# Fitting a helical minibinder to a YybH family protein

The site on this YybH family protein from an unclassified Sphingobium poses a mixed chemical problem. Aromatic and aliphatic side chains lie among charged ones, beside a proline-rich loop with exposed backbone groups. A binder has to cover the greasy parts without leaving polar atoms stranded.

Target sequence: MSANMPAEPATKAQVAVAHQIDRYIASINSGDVEAAKMLWNDSDDITFINTSGIHKGWPAINRTVHSFFRDKFITRDLRLVASPAIQVFGNTVIVEFMWDFDGVMTNGKELHTRGGRESQVYVRTSRRDWRLVHAHYSLQPPLVTPQS

Starting binder, a three-helix design of 69 residues: SDDDLDIDIYSAWYLLQYLMFYIIKNDDGDDDDEEVRAAKRLARRLYRKLKRRGVTQVEQFEDILFGDR

A model of the two together, with the target as the first chain:
Amino acid sequence: MSANMPAEPATKAQVAVAHQIDRYIASINSGDVEAAKMLWNDSDDITFINTSGIHKGWPAINRTVHSFFRDKFITRDLRLVASPAIQVFGNTVIVEFMWDFDGVMTNGKELHTRGGRESQVYVRTSRRDWRLVHAHYSLQPPLVTPQS
Amino acid sequence: SDDDLDIDIYSAWYLLQYLMFYIIKNDDGDDDDEEVRAAKRLARRLYRKLKRRGVTQVEQFEDILFGDR
């Protein structure tokens, strides 16, 4: 019999990953890049897709996401719009949520983003450890209002 | 007019987002380099086109593109 880690019960996986989502949100808001690094799987294959492209590996993800929010904003308020959708497939979890963001940039200008749409993928790396392996966000497509 | 770029609204929206990431990443306060200034000029044109077409989501970028600072 091979020494494979058995699948986590779905309820435990949902609770554990919900906690990791909260830690992710907190890491962005605090600008705590070290806390953020601990959420990501220790692999060169992790990816984040944001509005600037596909970023692979911790150095690129840190530069375009975590350090970006730490360094370009003096205040950060990333918030879930509603509870995340969490789907469990054994030792893999797919997460979907919507978010809003308000921030004051280091030059005093403000950003007020609405309609962020994000998916994340977590994998179980040990009995109690779930790690982020992929994230993707986009902003909602344009909504054209009647004008004439 | 300079505001009438020949670009559909979806392409304009995604291009604007790409430019805004670049602008935010490279805006270091008082002294923009030429590449950031060029990006801002194009982003403002895209903003105006999208705004005229009723895309209110561009308003999230208003202070960055048109604010006094």

All structures and binding effects here are predictions, and none has been measured. Each trial edits the current lead, initially the starting binder, and is compared with it. Edited residues always belong to the binder, and the residues they touch belong to the target.

## Trial 1: Tyr10Leu, Phe21Tyr, Ile24Tyr, Arg53Lys

In helix 1, Tyr10 rests on target Pro142, Phe21 on Ser52, Thr64 and Phe68, and Ile24 on Phe68, Phe73 and Met105. Arg53, in helix 2, grazes Val144 and Thr145. The model finds this variant far less likely to bind and cannot place it reliably. The tyrosines may crowd the patch around target Phe68, but no edit is isolated.

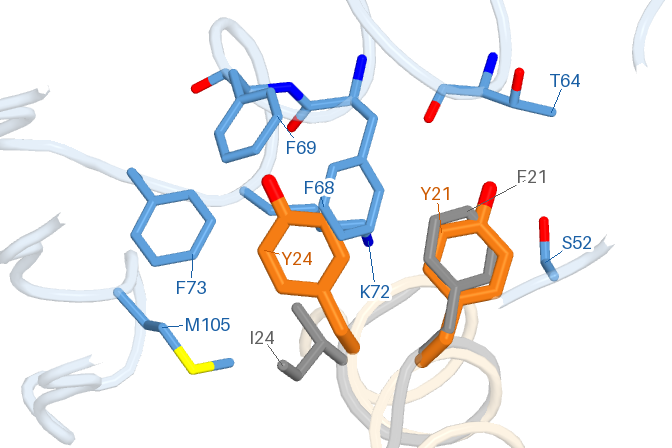
Ile24Tyr and Phe21Tyr, overlaid on the earlier pose near target Phe68, Phe73 and Met105, with old side chains gray, new ones orange and target residues blue. Each close-up shows one of several predicted models, with close polar atoms joined by dashes; the text counts only contacts that most of the models share.

## Trial 2: Gln60Lys

Gln60, in helix 3, lies against the target strand at His112 and Thr113, hydrogen-bonding to the latter. Lysine makes predicted binding much less likely. No trustworthy pose emerges, so the cause stays open.

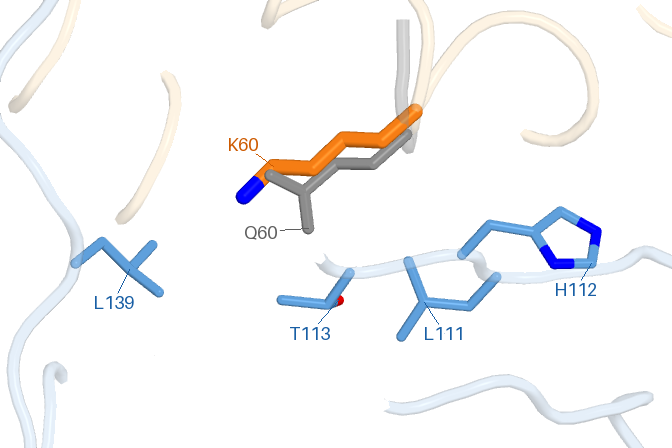
Gln60Lys beside target His112 and Thr113.

## Trial 3: Phe21Met, Lys25Asn, Gln60Arg

Phe21 and Gln60 have the contacts just described, while Lys25, in helix 1, touches target Phe68 and shares a backbone hydrogen bond with Lys72. The predicted chance of binding hardly moves. Met21 retains only Phe68, and Asn25 keeps the lysine's contacts. Arg60 still bonds to Thr113, reaches Leu139 and pairs backbones with His112. Gains may offset losses, and positive charge alone seems not to explain the Lys60 result.

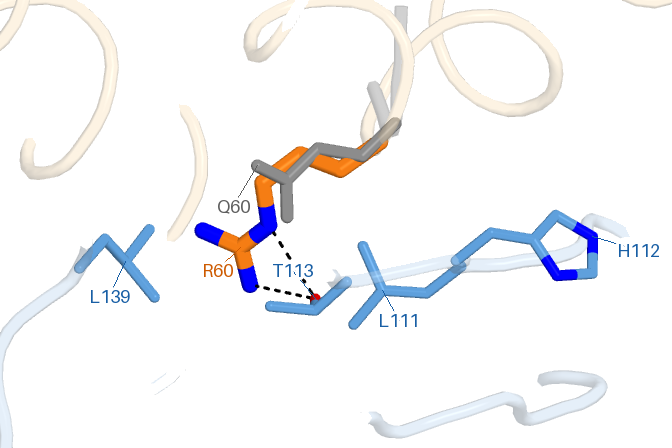
Gln60Arg with target His112, Thr113 and Leu139.

## Trial 4: Tyr18Phe, Phe21Met, Gln60Asp, Asp63Val

Tyr18 shares target Ser52 with Phe21 in helix 1. Along helix 3 from Gln60, Asp63 touches Lys109 and hydrogen-bonds to the Glu110 backbone. This set is less likely to bind, by the model, and its pose is uncertain. Valine cannot supply a side-chain hydrogen bond, though that is only one possible cause.

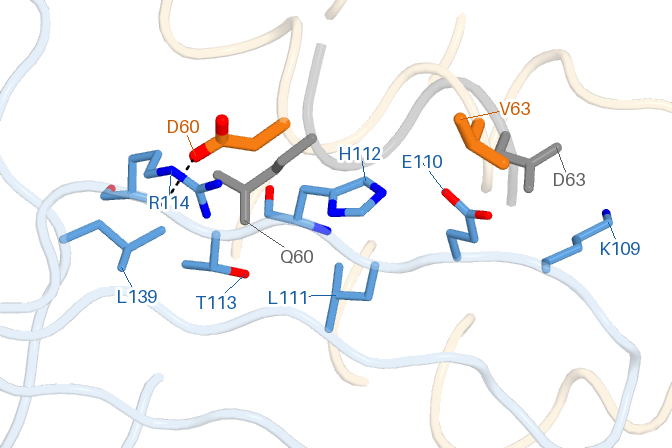
Gln60Asp and Asp63Val along target Lys109 to Thr113.

## Trial 5: Tyr10Val, Gln57Tyr, Gln60Lys, Asp63Glu

Tyr10 covers target Pro142, Gln57 in helix 3 bonds to the Gln140 and Pro141 backbone, and Gln60 and Asp63 line the strand. The modelled likelihood of binding drops steeply, leaving no dependable pose. Lys60 did that alone, so we learn little about the other edits.

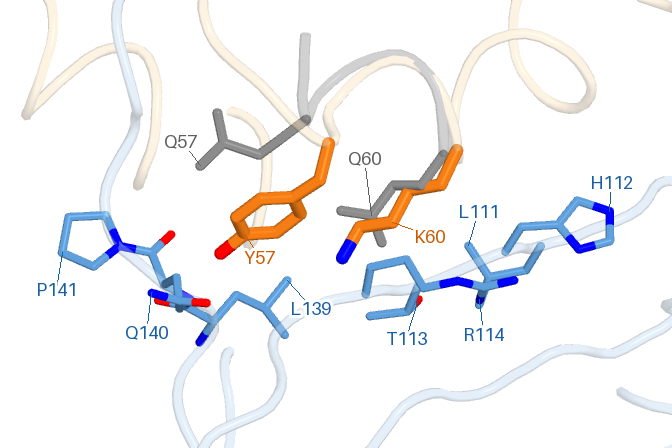
Gln57Tyr and Gln60Lys, overlaid on the earlier pose near target Thr113, Gln140 and Pro141.

## Trial 6: Gly67Gln

Gly67, in the binder's tail, only brushes target Lys109. With glutamine, the model rates binding about as likely as before. A backbone hydrogen bond to Lys109 appears, apparently too peripheral to matter. The starting binder is still the current lead.

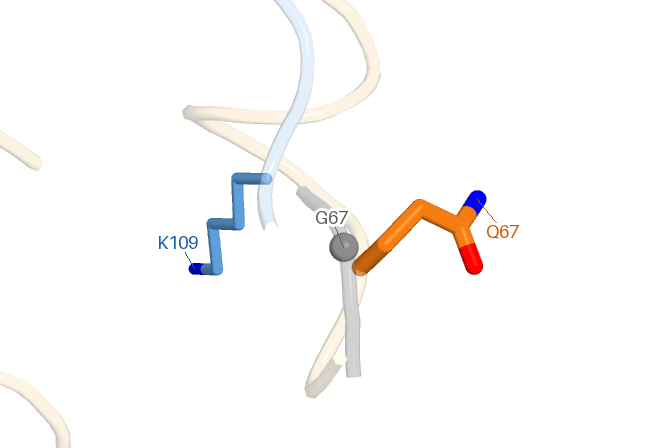
Gly67Gln next to target Lys109.

## Trial 7: Lys25Tyr

Lys25 leans on target Phe68 and has its backbone bond with Lys72. The tyrosine variant is far more likely to bind, by the model, and becomes the current lead. Tyr25 keeps both contacts and extends to Arg63, while binder Asp27 gains Met105 and a backbone bond with Lys72. A ring probably suits this spot because it can lie against both phenyl and arginine groups. The edit also removes a positive charge from a basic neighbourhood.

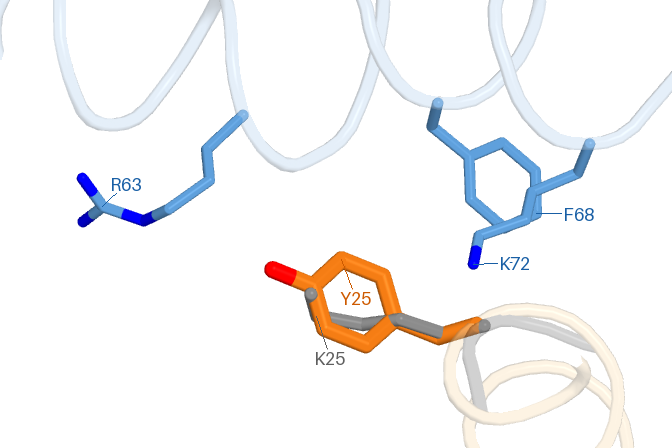
Lys25Tyr among target Arg63, Phe68 and Lys72.

## Trial 8: Tyr10Trp, Ile24Met, Thr56Met

Tyr10 sits on target Pro142, and Ile24 now contacts Phe68, Lys72, Phe73 and Met105. Thr56, in helix 3, has no lasting partner. Predicted binding is essentially unchanged, and the edits are dropped. Trp10 adds Pro141, Met24 exchanges Lys72 and Phe73 for Leu111, and Met56 skims Leu143 and Thr145. Binder Asp27 loses its recent gains, so this looks like an even trade.

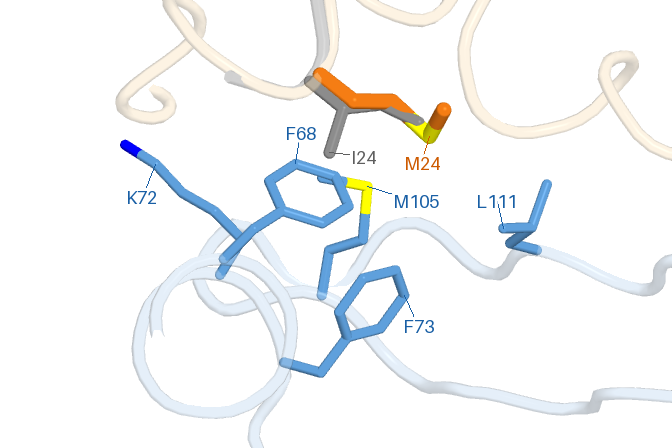
Ile24Met amid target Phe68, Phe73, Met105 and Leu111.

## Trial 9: Asp27Glu

Asp27, in the loop after helix 1, touches target Met105, hydrogen-bonds to Asn107 and has a backbone bond with Lys72. Lengthening it makes binding less likely in the model. Only the Asn107 bond survives, and binder Lys40 comes near the like-charged target Lys109. The extra methylene may fit poorly in this version of the binder.

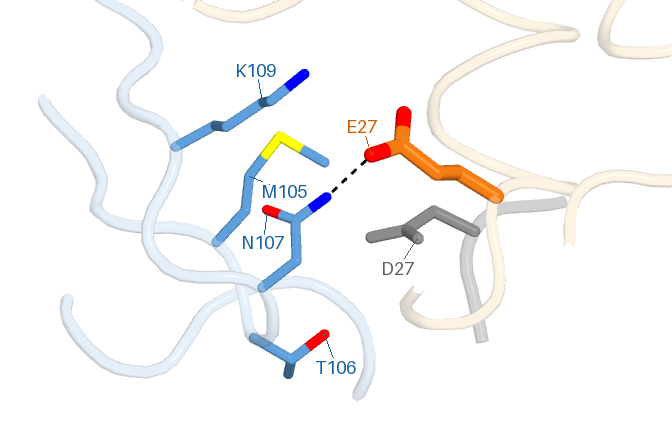
Asp27Glu near target Met105, Asn107 and Lys109.

## Trial 10: Gln17Lys, Arg53Lys, Gly54Asp

Gln17, in helix 1, lies against target Thr51 and Leu139. Arg53 grazes Val144, and the loop residue Gly54 skirts Leu143 to Thr145. The model judges binding much less likely and settles on no pose. Burying a charge against Leu139 could be costly, as could losing a flexible glycine.

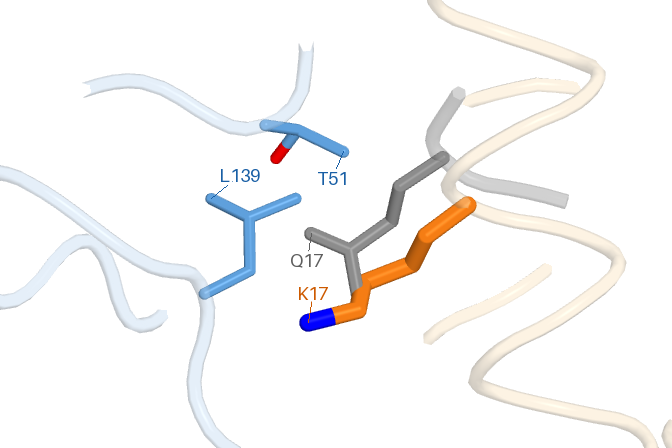
Gln17Lys beside target Thr51 and Leu139.

## Trial 11: Tyr18Phe

Tyr18 rests against target Ser52. Removing its hydroxyl leaves the variant about equally likely to bind, by the model, so the current lead stays. Phe18 makes the same contact, suggesting that the ring suffices.

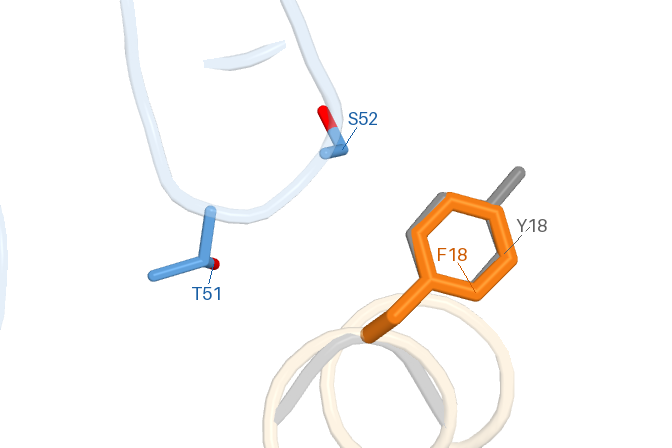
Tyr18Phe by target Thr51 and Ser52.

## Trial 12: Gln60Val

Gln60 still meets target His112 and bonds to Thr113. With valine, binding becomes far less likely in the prediction, and no reliable pose remains. A β-branched residue may sit badly in a helix pressed against a strand, although lysine would need a different explanation.

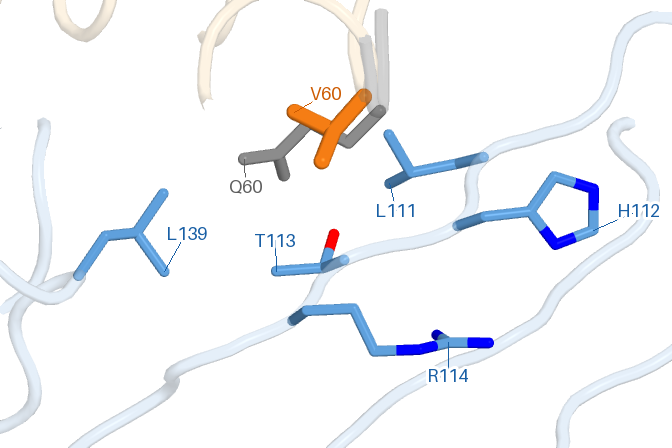
Gln60Val facing target Leu111, His112 and Thr113.

## Trial 13: Asp27Tyr, Asp63His, Ile64Val

Asp27 meets target Lys72, Met105 and Asn107, and Asp63 bonds with Lys109 and the Glu110 backbone, close to Glu110's own negative charge. Ile64, in helix 3, rests on Met105 and Leu111. Together the edits lower the modelled likelihood of binding. Tyr27 adds Thr106 but gives up the Asn107 hydrogen bond, His63 keeps the Glu110 bond but not the Lys109 one, and Val64 makes only glancing contact. The lost polar bonds are plausible causes.

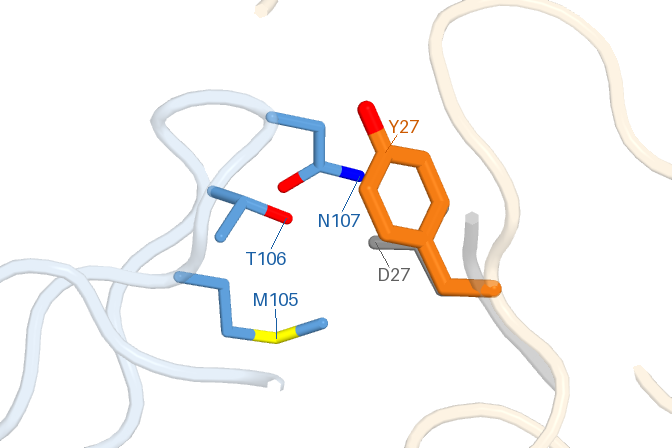
Asp27Tyr against target Met105, Thr106 and Asn107.

## Trial 14: Val55Trp, Gln60Ala, Ile64Val

Val55, in the loop before helix 3, touches target Pro142. Gln60 holds His112 and Thr113, and Ile64 covers Met105 and Leu111. This combination is more likely to bind, by the model, and all three edits enter the current lead.

Trp55 spreads over Gln140, Pro141 and Pro142. Ala60 pairs backbones with His112, and Val64 keeps Met105 while forming a backbone bond with Lys109. Binder Ile9, Tyr10 and Ile24 gain Pro142, Pro141 and Leu111, respectively. Smaller side chains may let helix 3 settle against the strand, but the credit cannot be divided.

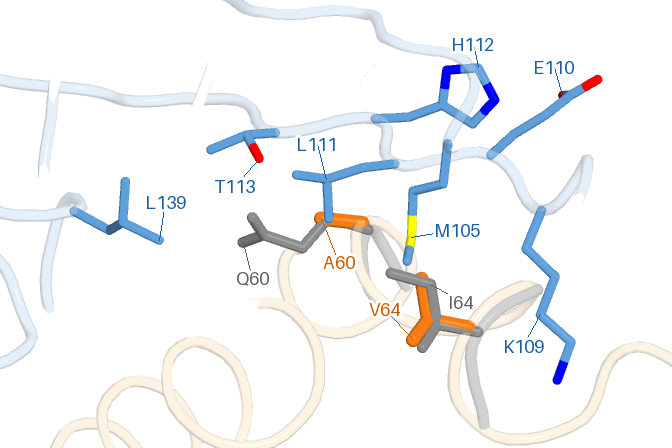
Gln60Ala and Ile64Val with target Met105, Lys109, Leu111 and His112.

## Trial 15: Ser1Asp, Trp13Phe, Phe21Met, Trp55Leu

Ser1 has no steady contact. Trp13, in helix 1, lies on target Leu139, Pro141 and Pro142 and bonds to the Gln140 backbone. Phe21 spans Ser52, Thr64 and Phe68, and Trp55 covers Gln140 to Pro142. Predicted binding becomes much less likely. Asp1 remains free, Phe13 loses Pro142 and the hydrogen bond, Met21 keeps only Phe68, and Leu55 leaves Gln140. Since Met21 was tolerated in trial 3, the lost indole at 13 is a reasonable suspect, though unproven.

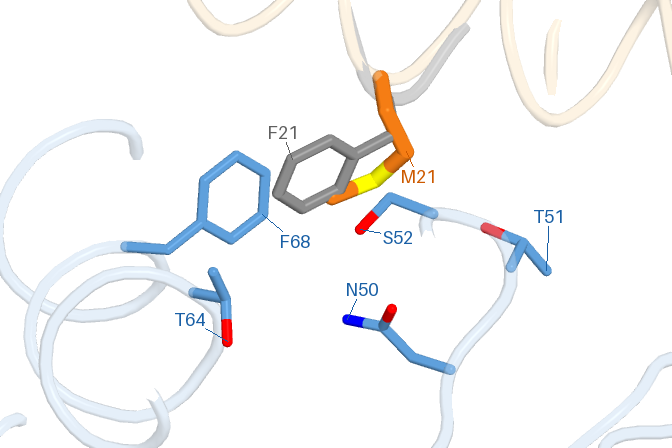
Phe21Met near target Ser52, Thr64 and Phe68.

## Trial 16: Asp27Glu

In the current lead, Asp27 still engages target Lys72, Met105 and Asn107. This time the model sees no real change in the chance of binding, and aspartate stays. Glu27 bonds to and leans on Asn107 but again loses the other partners, while binder Tyr10 reaches Val144. The contacts do not clearly explain the difference from trial 9.

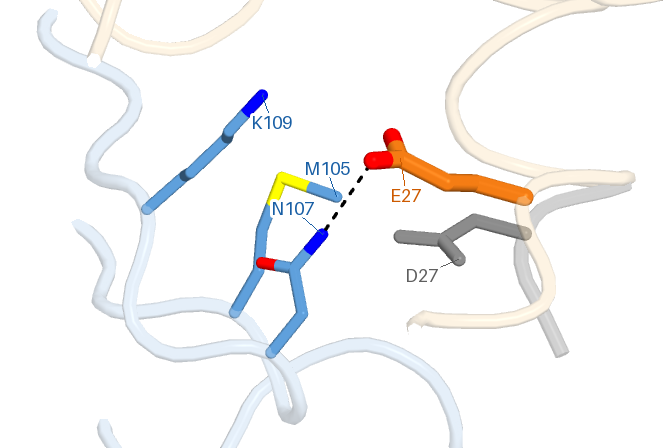
Asp27Glu with target Met105 and Asn107.

## Trial 17: Phe21Glu

Phe21 fills the space between target Ser52, Thr64 and Phe68. Glutamate leaves the binder far less likely to bind, by the model. It hydrogen-bonds to Asn50 and Ser52 but abandons Thr64 and Phe68, and binder Tyr25 slips off Arg63. The new bonds probably cannot repay the lost hydrophobic contact and the cost of stripping water from a carboxylate.

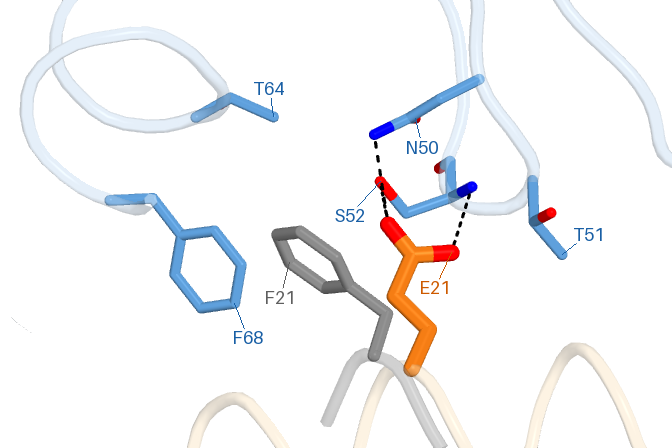
Phe21Glu among target Asn50, Ser52, Thr64 and Phe68.

## Trial 18: Gln17Tyr, Tyr18Lys, Tyr25Thr, Val64Tyr

Gln17 touches target Thr51 and Leu139, Tyr18 touches Ser52, and Tyr25 meets Arg63, Phe68 and Lys72. Val64 sits by Met105 and Lys109. The computed chance of binding falls sharply, with no credible pose. Losing the ring at 25 is a likely contributor, and tyrosine may overfill position 64.

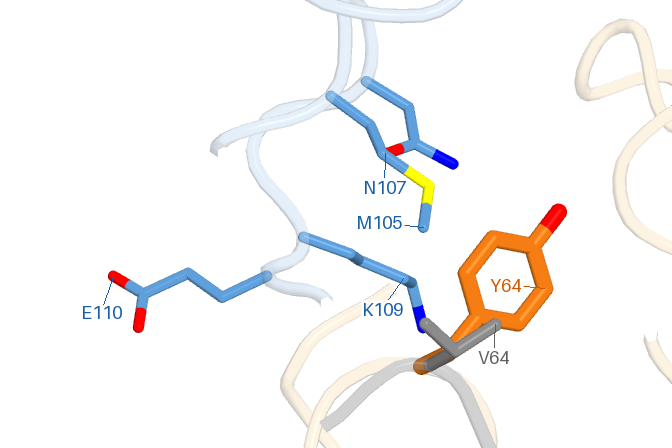
Val64Tyr near target Met105 and Lys109.

## Trial 19: Tyr18Phe, Asp27Glu, Asp30Gly, Trp55Gln

Tyr18 rests on target Ser52, Asp27 engages Lys72, Met105 and Asn107, and Trp55 covers Gln140 to Pro142. The loop residue Asp30 has no steady partner. The model finds this variant more likely to bind, and it becomes the current lead.

Phe18 keeps Ser52, Glu27 now retains all the aspartate's partners, and Gly30 stays clear of the target. Gln55 touches Pro142 and hydrogen-bonds to the Leu143 backbone. Phe18 and Glu27 were each neutral alone, which points to that new bond, a more flexible loop at Gly30, or the edits acting together.

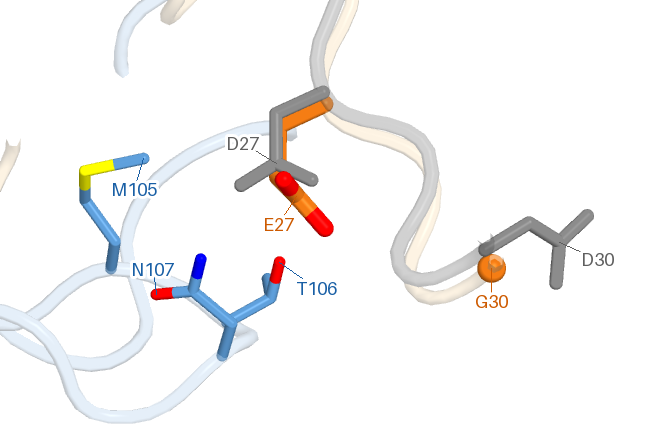
Asp27Glu and Asp30Gly near target Met105, Thr106 and Asn107.

## The resulting design

The trial 19 variant is the best overall, carrying Tyr18Phe, Lys25Tyr, Asp27Glu, Asp30Gly, Val55Gln, Gln60Ala and Ile64Val. By the model, it is far more likely to bind than the starting binder, and its interface is predicted with confidence.

Final sequence: SDDDLDIDIYSAWYLLQFLMFYIIYNEDGGDDDEEVRAAKRLARRLYRKLKRRGQTQVEAFEDVLFGDR

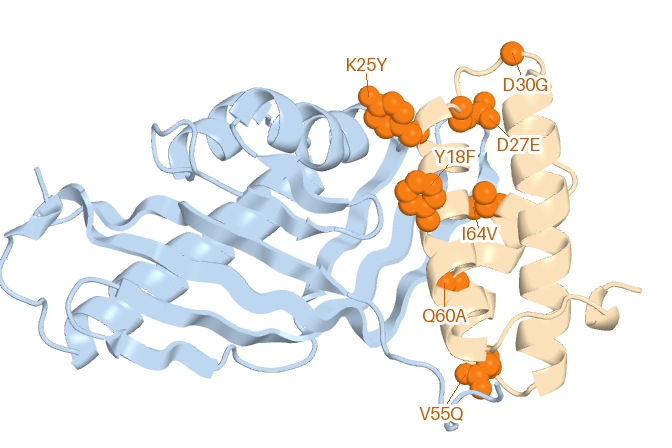
The whole final complex, with the target pale blue, the binder pale orange and side chains that differ from the start as orange spheres.

## What this target wants

The predictions favor a hydrophobic face on helix 1. Binder Phe21, Ile24 and Tyr25 surround target Phe68, and the tyrosine, which also reaches Arg63, is the only gain traced to a single edit. Binder Trp13 offers both a broad ring and a hydrogen-bond donor to the proline-rich loop, supported by Ile9 and Tyr10 on target Pro142, though its role was never isolated. Either tyrosine or phenylalanine serves at 18.

Along the target strand, the favored design has small residues, alanine at 60 and valine at 64, with backbone hydrogen bonds to His112 and Lys109. At the margins it uses polar side chains: an acid at 27 for target Asn107, aspartate at 63 for the Glu110 backbone, and glutamine at 55 for the Leu143 backbone.

The predictions argue most clearly against glutamate at 21 and lysine or valine at 60, and more tentatively against removing the rings at 13 and 25. Extra hydrogen bonds do not seem worth the loss of hydrophobic cover on target Phe68.